# Mutating a nanobody against an anti-sigma factor antagonist

The site on the anti-sigma factor antagonist from Alteromonas sediminis posed a mixed chemical problem. Its largely helical surface set leucines, valines and phenylalanines beside small polar residues and long, positively charged side chains. A binder had to cover the nonpolar surface while leaving the polar groups with partners or access to water.

Target sequence: MIMHIVHQQKNDGYLTVKVSGEMDSSRCAKVQPTIETIIQNGAQATVELDMSRVTFLDSSGVGLIVFMFKRLKATGGDLKLHSVNGQPRELIELLRIDKAMDVSWTHKETHRLAS

Starting nanobody (VHH): QVQLAESGGGLVQPGGSLRLSCSASGGLFGMYIMGWYRQAPGKQRELVASIINVDDSFTNYADSVKGRFTISRDNVEKRVYLEMNNLKPEDTAVYYCNALQGSRNYWGQGTQVTVSS

Predicted structure:
Amino acid sequence: MIMHIVHQQKNDGYLTVKVSGEMDSSRCAKVQPTIETIIQNGAQATVELDMSRVTFLDSSGVGLIVFMFKRLKATGGDLKLHSVNGQPRELIELLRIDKAMDVSWTHKETHRLAS
Amino acid sequence: QVQLAESGGGLVQPGGSLRLSCSASGGLFGMYIMGWYRQAPGKQRELVASIINVDDSFTNYADSVKGRFTISRDNVEKRVYLEMNNLKPEDTAVYYCNALQGSRNYWGQGTQVTVSS
């Protein structure tokens, strides 16, 4: 079961959303209302989709990402993918989605002390 | 099971045009990510263009073909097209139609495109 964690981090037109689990047809269909709400709340803002815990992405998952992107762009906002790794990274690179939108492949935190 | 068949390849002079067609049968066509890939001798297969059926379609192109090639799809007839204009010798390759349904990739047999004076 896909779990969707909404991160309401408001920083001057910036909204961070965490997604976890598998982004396939059945799971993407279940989160559609939440995605619509995110698009509305992220209007004219940059929505950063944290994919660090996404373990699987198929054509339906790509479709959902593209849907979010087009809707946010239509409002004057933007979609960025963050910490894409594993199989999802392989598919995004294969389809060259990173050429159409901002994608980050690492999720390294600044957890180092005072340096 | 999805089956793909390409047509429209051939020999053309530089600056010329070709239109590739790919027919799909079996499976759910409207939920596919469709694409064209090409492979020149001694090179890896590379993406040329992809099309995702979201709203007014979402397309992506290799940098080397942007502005010259156009991908399109007909969901009723279950076809994908690649209109290739201003062809160059470096476009010479076998062109493959691809369908991605879920995580499964389906490939056609390929059609040869040769650009030579």

All structures and mutational effects were inferred from computed predictions, not measured. Residues are numbered sequentially along each chain, not by an antibody scheme.

In the starting model, binder I33 in CDR1, L100 in CDR3 and framework residues Y37 and L47 covered a nonpolar patch formed by target V62, L91, L94 and L95. CDR2 lay along the target helix bearing V66, F67, K70 and R71, while CDR3 also reached target F56 and S59. Each mutant was made from the best design so far and compared with it.

## S103E

S103E in CDR3 weakened predicted binding. Binder S103 had rested against target F56, and the mutant could not be placed reliably on the target. A longer, charged side chain may have been a poor neighbor for that aromatic ring and for nearby target D58. The serine was kept.

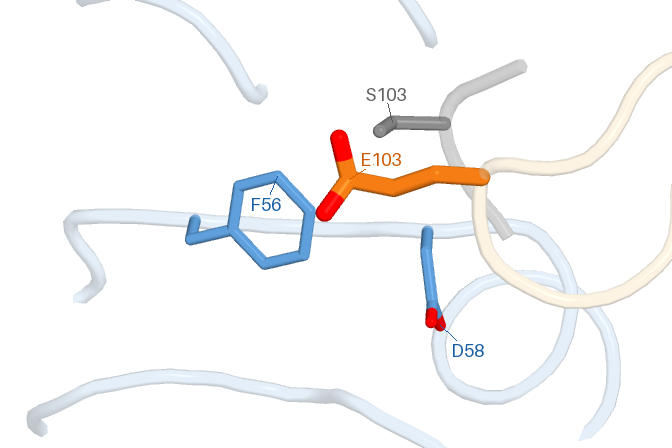
S103E beside target F56 and D58, with the old side chain in gray, the new one in orange and target residues in blue. The close-ups each come from a single predicted structure, whose polar contacts are dashed; a bond that most other predictions lack is treated as absent in the text.

## G102R

In the G102R mutant, the binder's predicted hold on the target was much weaker. G102 in CDR3 had hydrogen-bonded through its backbone to target S59, and no dependable binding geometry emerged with arginine. Glycine allows close approach and unusual backbone angles, either of which a large side chain could have prevented.

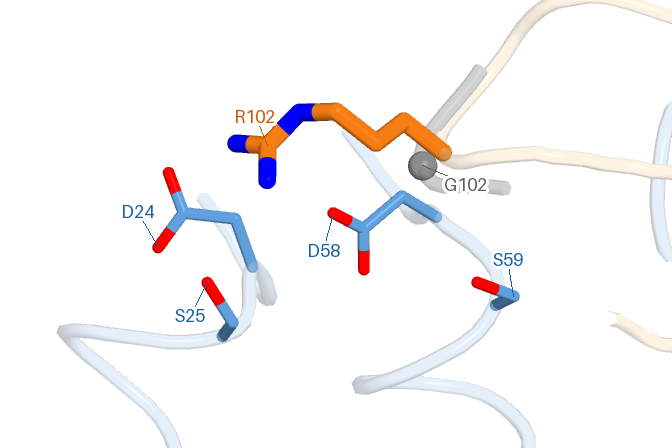
G102R with target D24, S25, D58 and S59.

## L100Y

L100Y yielded a binder predicted to be looser. The CDR3 leucine had packed against target S59 and L91, whereas the tyrosine's position was uncertain. Its rigid ring and hydroxyl may have fitted poorly in a space that accommodated an aliphatic side chain.

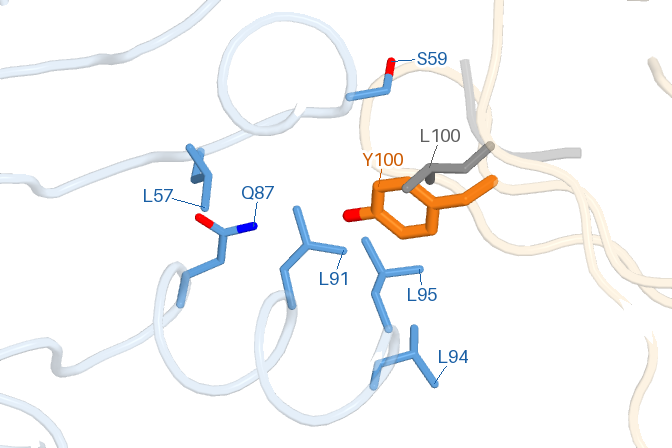
L100Y among target L57, S59, Q87, L91, L94 and L95.

## D56E

D56E amounted to a loss for predicted binding. Binder D56 in CDR2 had only grazed target K70, and glutamate found no consistent partner. Elsewhere, binder M31 gained a backbone hydrogen bond to target S59, and binder N60 bonded to the backbone of target L95. However, binder V54 lost its backbone hydrogen bond to target K70, and binder D55 lost its salt bridge with target R71. Although the charge was unchanged, the extra methylene appeared to disturb neighboring contacts in the loop.

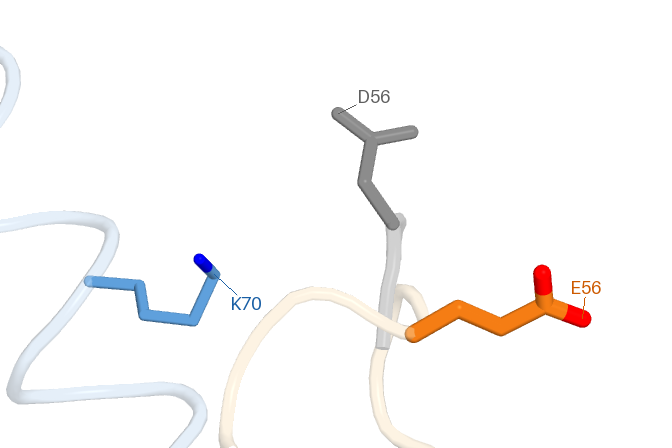
D56E near target K70.

## S50N and L100E

Together, S50N in CDR2 and L100E in CDR3 strongly disfavored binding in the model. Binder S50 had lightly touched target L95, and binder L100 had lain against target S59 and L91. The mutant had no reliable placement. A carboxylate beside target leucines would be costly to strip of water, but its effect could not be separated from that of S50N.

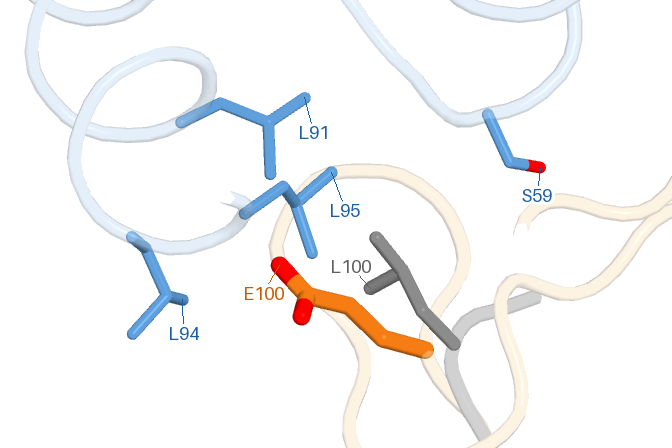
L100E with target S59, L91, L94 and L95.

## L100R

L100R greatly weakened predicted binding. The leucine's packing on target S59 and L91 gave way to an uncertain complex. Considered alongside the tyrosine and glutamate mutants, this suggested that binder position 100 needed a moderately sized nonpolar side chain, and that neither sign of charge suited it.

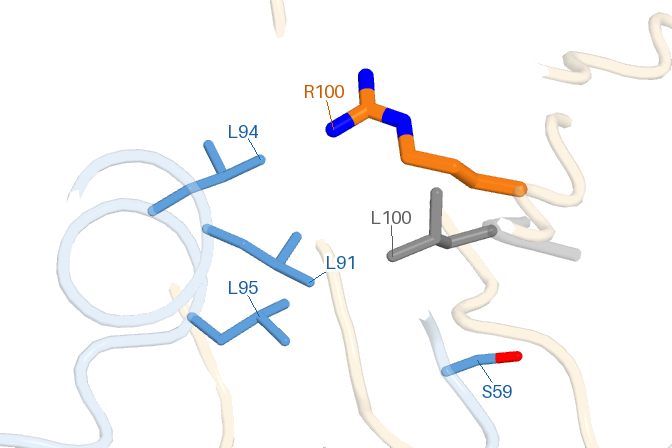
L100R with target S59, L91, L94 and L95.

## D55E and Q101V

With D55E and Q101V, the binder's computed hold on the target was essentially unchanged. In CDR2, the salt bridge from D55 to target R71 was replaced by packing of E55 against target F67 and K70. In CDR3, valine brushed target S59 much as glutamine had. The mutations might each have been neutral or might have offset one another, and the pair was not carried forward.

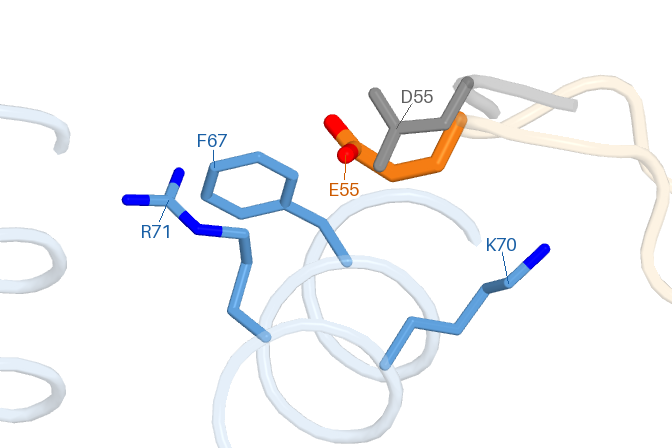
D55E beside target F67, K70 and R71.

## S57W

Applied to CDR2, S57W produced a looser binder in the prediction. Binder S57 had made a backbone hydrogen bond to target K70, and the mutant's contacts could not be assigned with confidence. That bond did not require the serine side chain, but a bulky indole could have disrupted the loop shape that supported it.

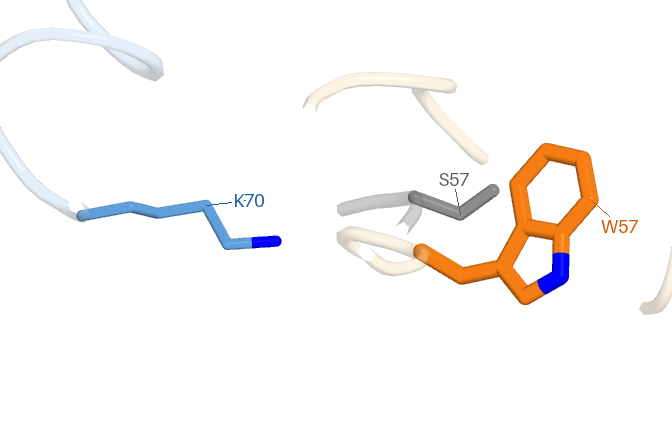
S57W near target K70.

## Q101N

Q101N represented a large loss for modelled binding. Binder Q101 had made only marginal contact with target S59, and the asparagine mutant lacked a trustworthy pose. The contacts did not explain so large an effect from shortening this CDR3 side chain.

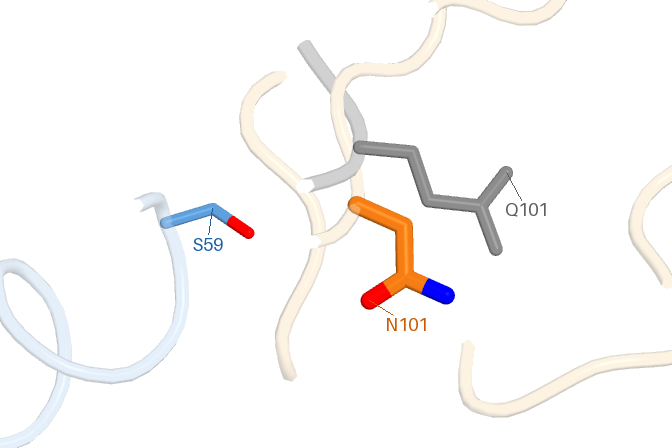
Q101N near target S59.

## I33T and S103D

I33T in CDR1, combined with S103D in CDR3, strongly disfavored predicted binding. Binder I33 had packed against target S59, V62 and L95, and binder S103 against target F56. No convincing complex was obtained for the mutant. Threonine reduced the nonpolar surface at position 33, while aspartate repeated the negative charge of S103E, so either or both could have been responsible.

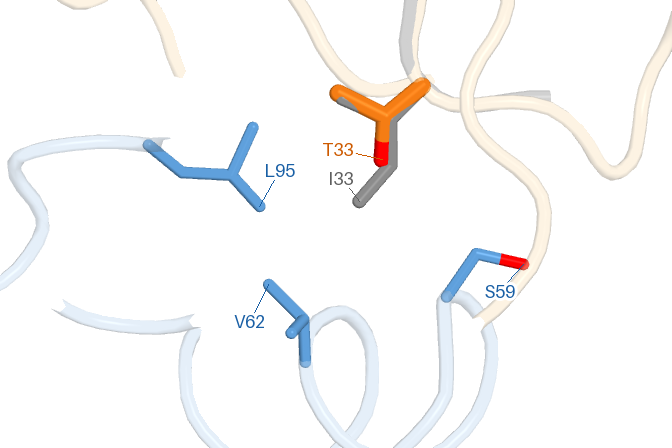
I33T with target S59, V62 and L95, the mutant overlaid on the earlier design's pose.

## I52Q

I52Q sharply weakened computed binding. Binder I52 in CDR2 had sat just within reach of target V62, V66 and I97, and the glutamine mutant could not be positioned reliably. Those contacts were light but all involved nonpolar residues, so the isoleucine may have sheltered a patch unsuited to an amide, or helped to support its own loop.

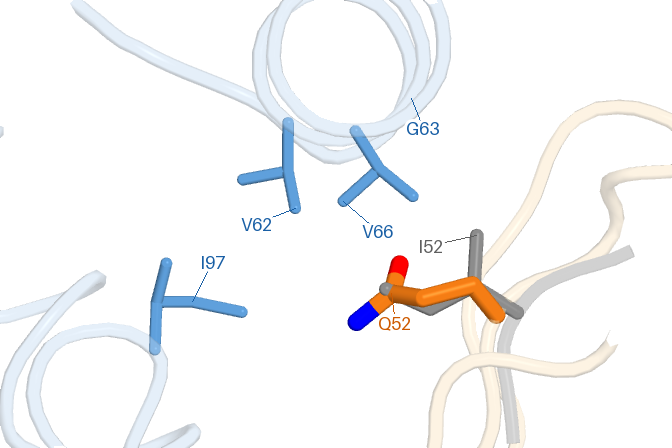
I52Q among target V62, G63, V66 and I97.

## D56I

In the D56I mutant, the modelled hold on the target was far weaker. The aspartate had made only glancing contact with target K70, and the new arrangement was unresolved. Because D56E had also done worse while keeping the charge, charge loss alone seemed an incomplete explanation. This part of CDR2 may have tolerated added bulk poorly, especially branching close to the backbone.

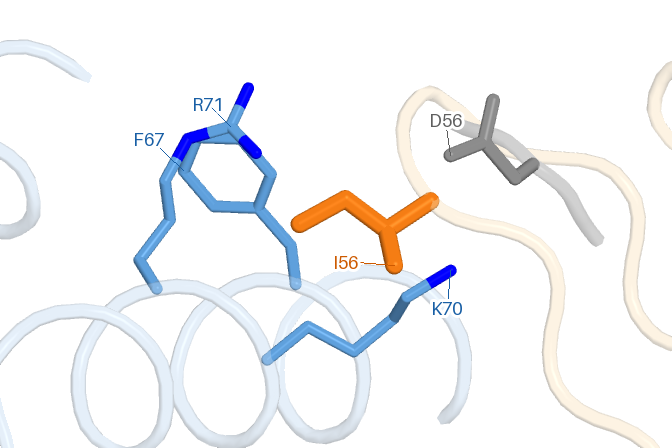
D56I with target F67, K70 and R71, the mutant overlaid on the earlier design's pose.

## I33V and L100F

I33V and L100F together yielded a binder predicted to be much looser. The original residues had both contacted target S59 and between them covered target V62, L91 and L95. Their replacements had no well-defined placement. Both mutations preserved nonpolar character, which suggested that size and shape also mattered, although neither was tested alone. The starting sequence remained the best design so far.

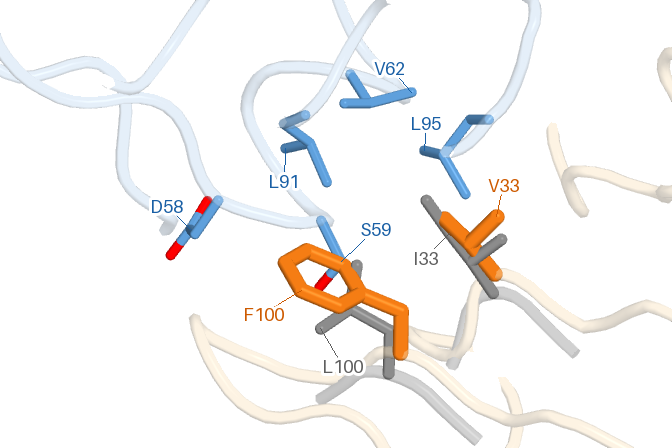
L100F and I33V with target D58, S59, V62, L91 and L95.

## M31I and S57D

M31I with S57D was a gain for predicted binding. In CDR1, M31 had scarcely reached target S59, whereas I31 packed against target S59 and S60 and formed a backbone hydrogen bond to S59. In CDR2, D57 retained the backbone hydrogen bond to target K70 and brought a negative charge near that lysine.

Closer CDR1 packing and better charge complementarity were both plausible contributors, and the comparison did not distinguish them. Both mutations were carried forward.

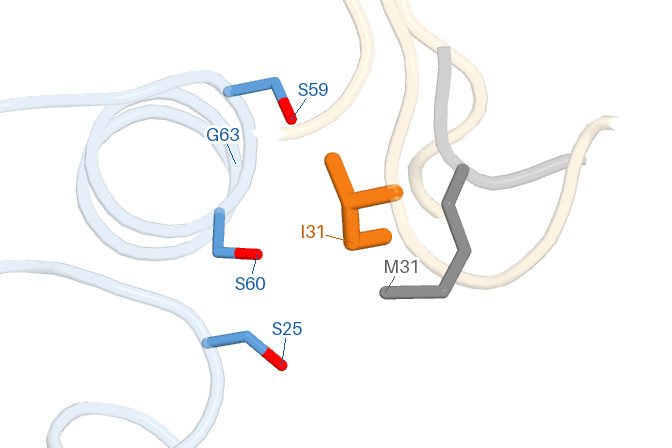
M31I with target S25, S59, S60 and G63.

## D55E

D55E within CDR2 favored predicted binding. In the design carrying M31I and S57D, binder D55 had only skimmed target F67, K70 and R71. Glutamate packed against F67 and K70 and formed a salt bridge with R71, probably because its extra methylene supplied both reach and packing surface.

The same mutation had brought no net benefit when paired with Q101V in the starting design, where aspartate already made the salt bridge. Either the background or Q101V could have accounted for the difference. This time E55 was retained.

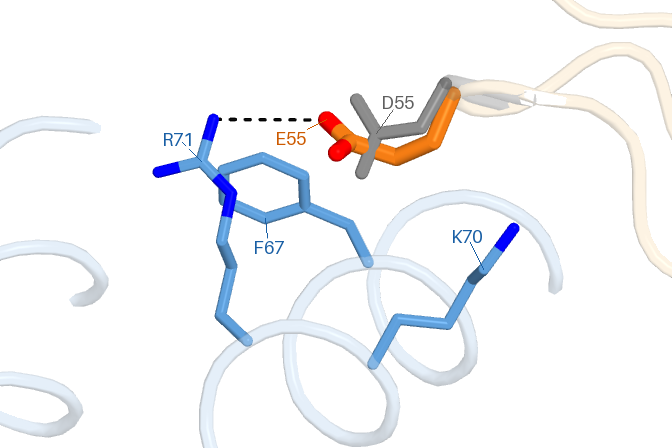
D55E with target F67, K70 and R71.

## D56G

D56G improved binding in the model. Where binder D56 had hardly touched target K70, G56 made a backbone hydrogen bond to it, and the backbone of binder E55 gained one as well. Glycine's flexibility probably let CDR2 turn its main chain toward the lysine. This reading also fitted the poorer results with the larger glutamate and isoleucine, although those were tested in the starting design. D56G joined M31I, D55E and S57D in the best design so far.

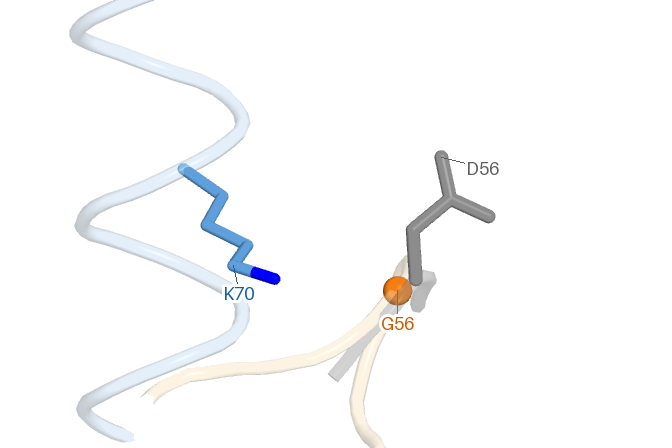
D56G near target K70.

## I33L

In the I33L mutant, the binder's expected hold on the target was much weaker. Leucine still contacted target S59, V62 and L95, and binder L100 gained packing on S59. However, binder I31 lost its backbone hydrogen bond to target S59 and its packing against S59 and S60. Moving the side-chain branch apparently altered how CDR1 sat on the target, at a neighbor's expense. Isoleucine was kept.

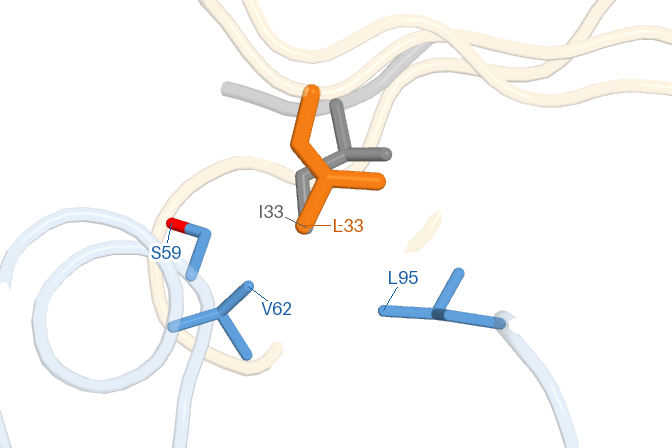
I33L with target S59, V62 and L95.

## V54T and E55G

V54T and E55G, both in CDR2, gave a far looser binder in the prediction. Binder V54 had packed against target V66 and F67 and hydrogen-bonded through its backbone to target K70, whereas threonine packed only against target G63 and V66. Glycine kept none of the contacts that binder E55 had made with target F67, K70 and R71.

Binder D57 also lost its bond to target K70, and binder I31 its packing on target S59 and S60, although binder L100 gained contact with S59. The disturbance thus seemed to spread beyond CDR2, but it could not be assigned to either mutation alone. Neither was kept.

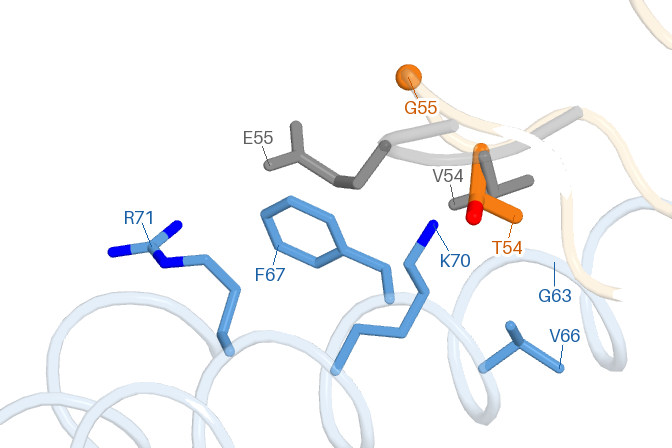
V54T and E55G with target G63, V66, F67, K70 and R71.

## M31I, D55E, D56G and S57D combined

The best design overall carried M31I, D55E, D56G and S57D. It was predicted to bind far better than the starting nanobody, and its interface was modelled with confidence.

Final sequence: QVQLAESGGGLVQPGGSLRLSCSASGGLFGIYIMGWYRQAPGKQRELVASIINVEGDFTNYADSVKGRFTISRDNVEKRVYLEMNNLKPEDTAVYYCNALQGSRNYWGQGTQVTVSS

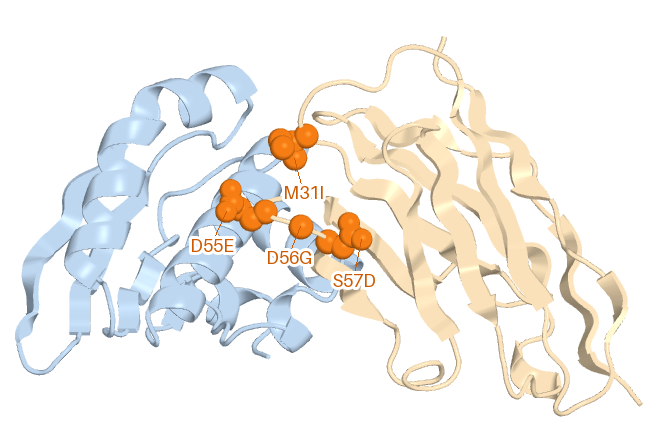
The final complex, with the target in pale blue, the binder in pale orange and side chains that differ from the start as orange spheres.

Around target K70 and R71, the predictions favored an acidic CDR2 that offered its backbone to the lysine along binder positions 54 to 57. The preferred loop had glutamate at 55 to reach target R71, glycine at 56 and aspartate at 57, the last tested only with M31I. Nonpolar binder V54 and F58 flanked this stretch and covered target V66, F67, F69 and A100.

Around target S59 and the neighboring nonpolar patch, they favored closely fitting aliphatic side chains: isoleucine at binder positions 31, 33 and 52, and leucine at 100. CDR3 did best with glycine at 102 for backbone bonding to target S59 and serine at 103 against target F56. The framework also contributed contacts, though these were not tested by mutation: binder Y37 and L47 met target L94 and L95, while binder N60, Y61 and D63 engaged target R96.

The predictions argued against polar or charged replacements at binder positions 52 and 100, larger side chains at 56, 102 and 103, and an aromatic ring at 57 or 100. They also gave reason to distrust seemingly conservative mutations, since I33L and Q101N each carried a large computed cost.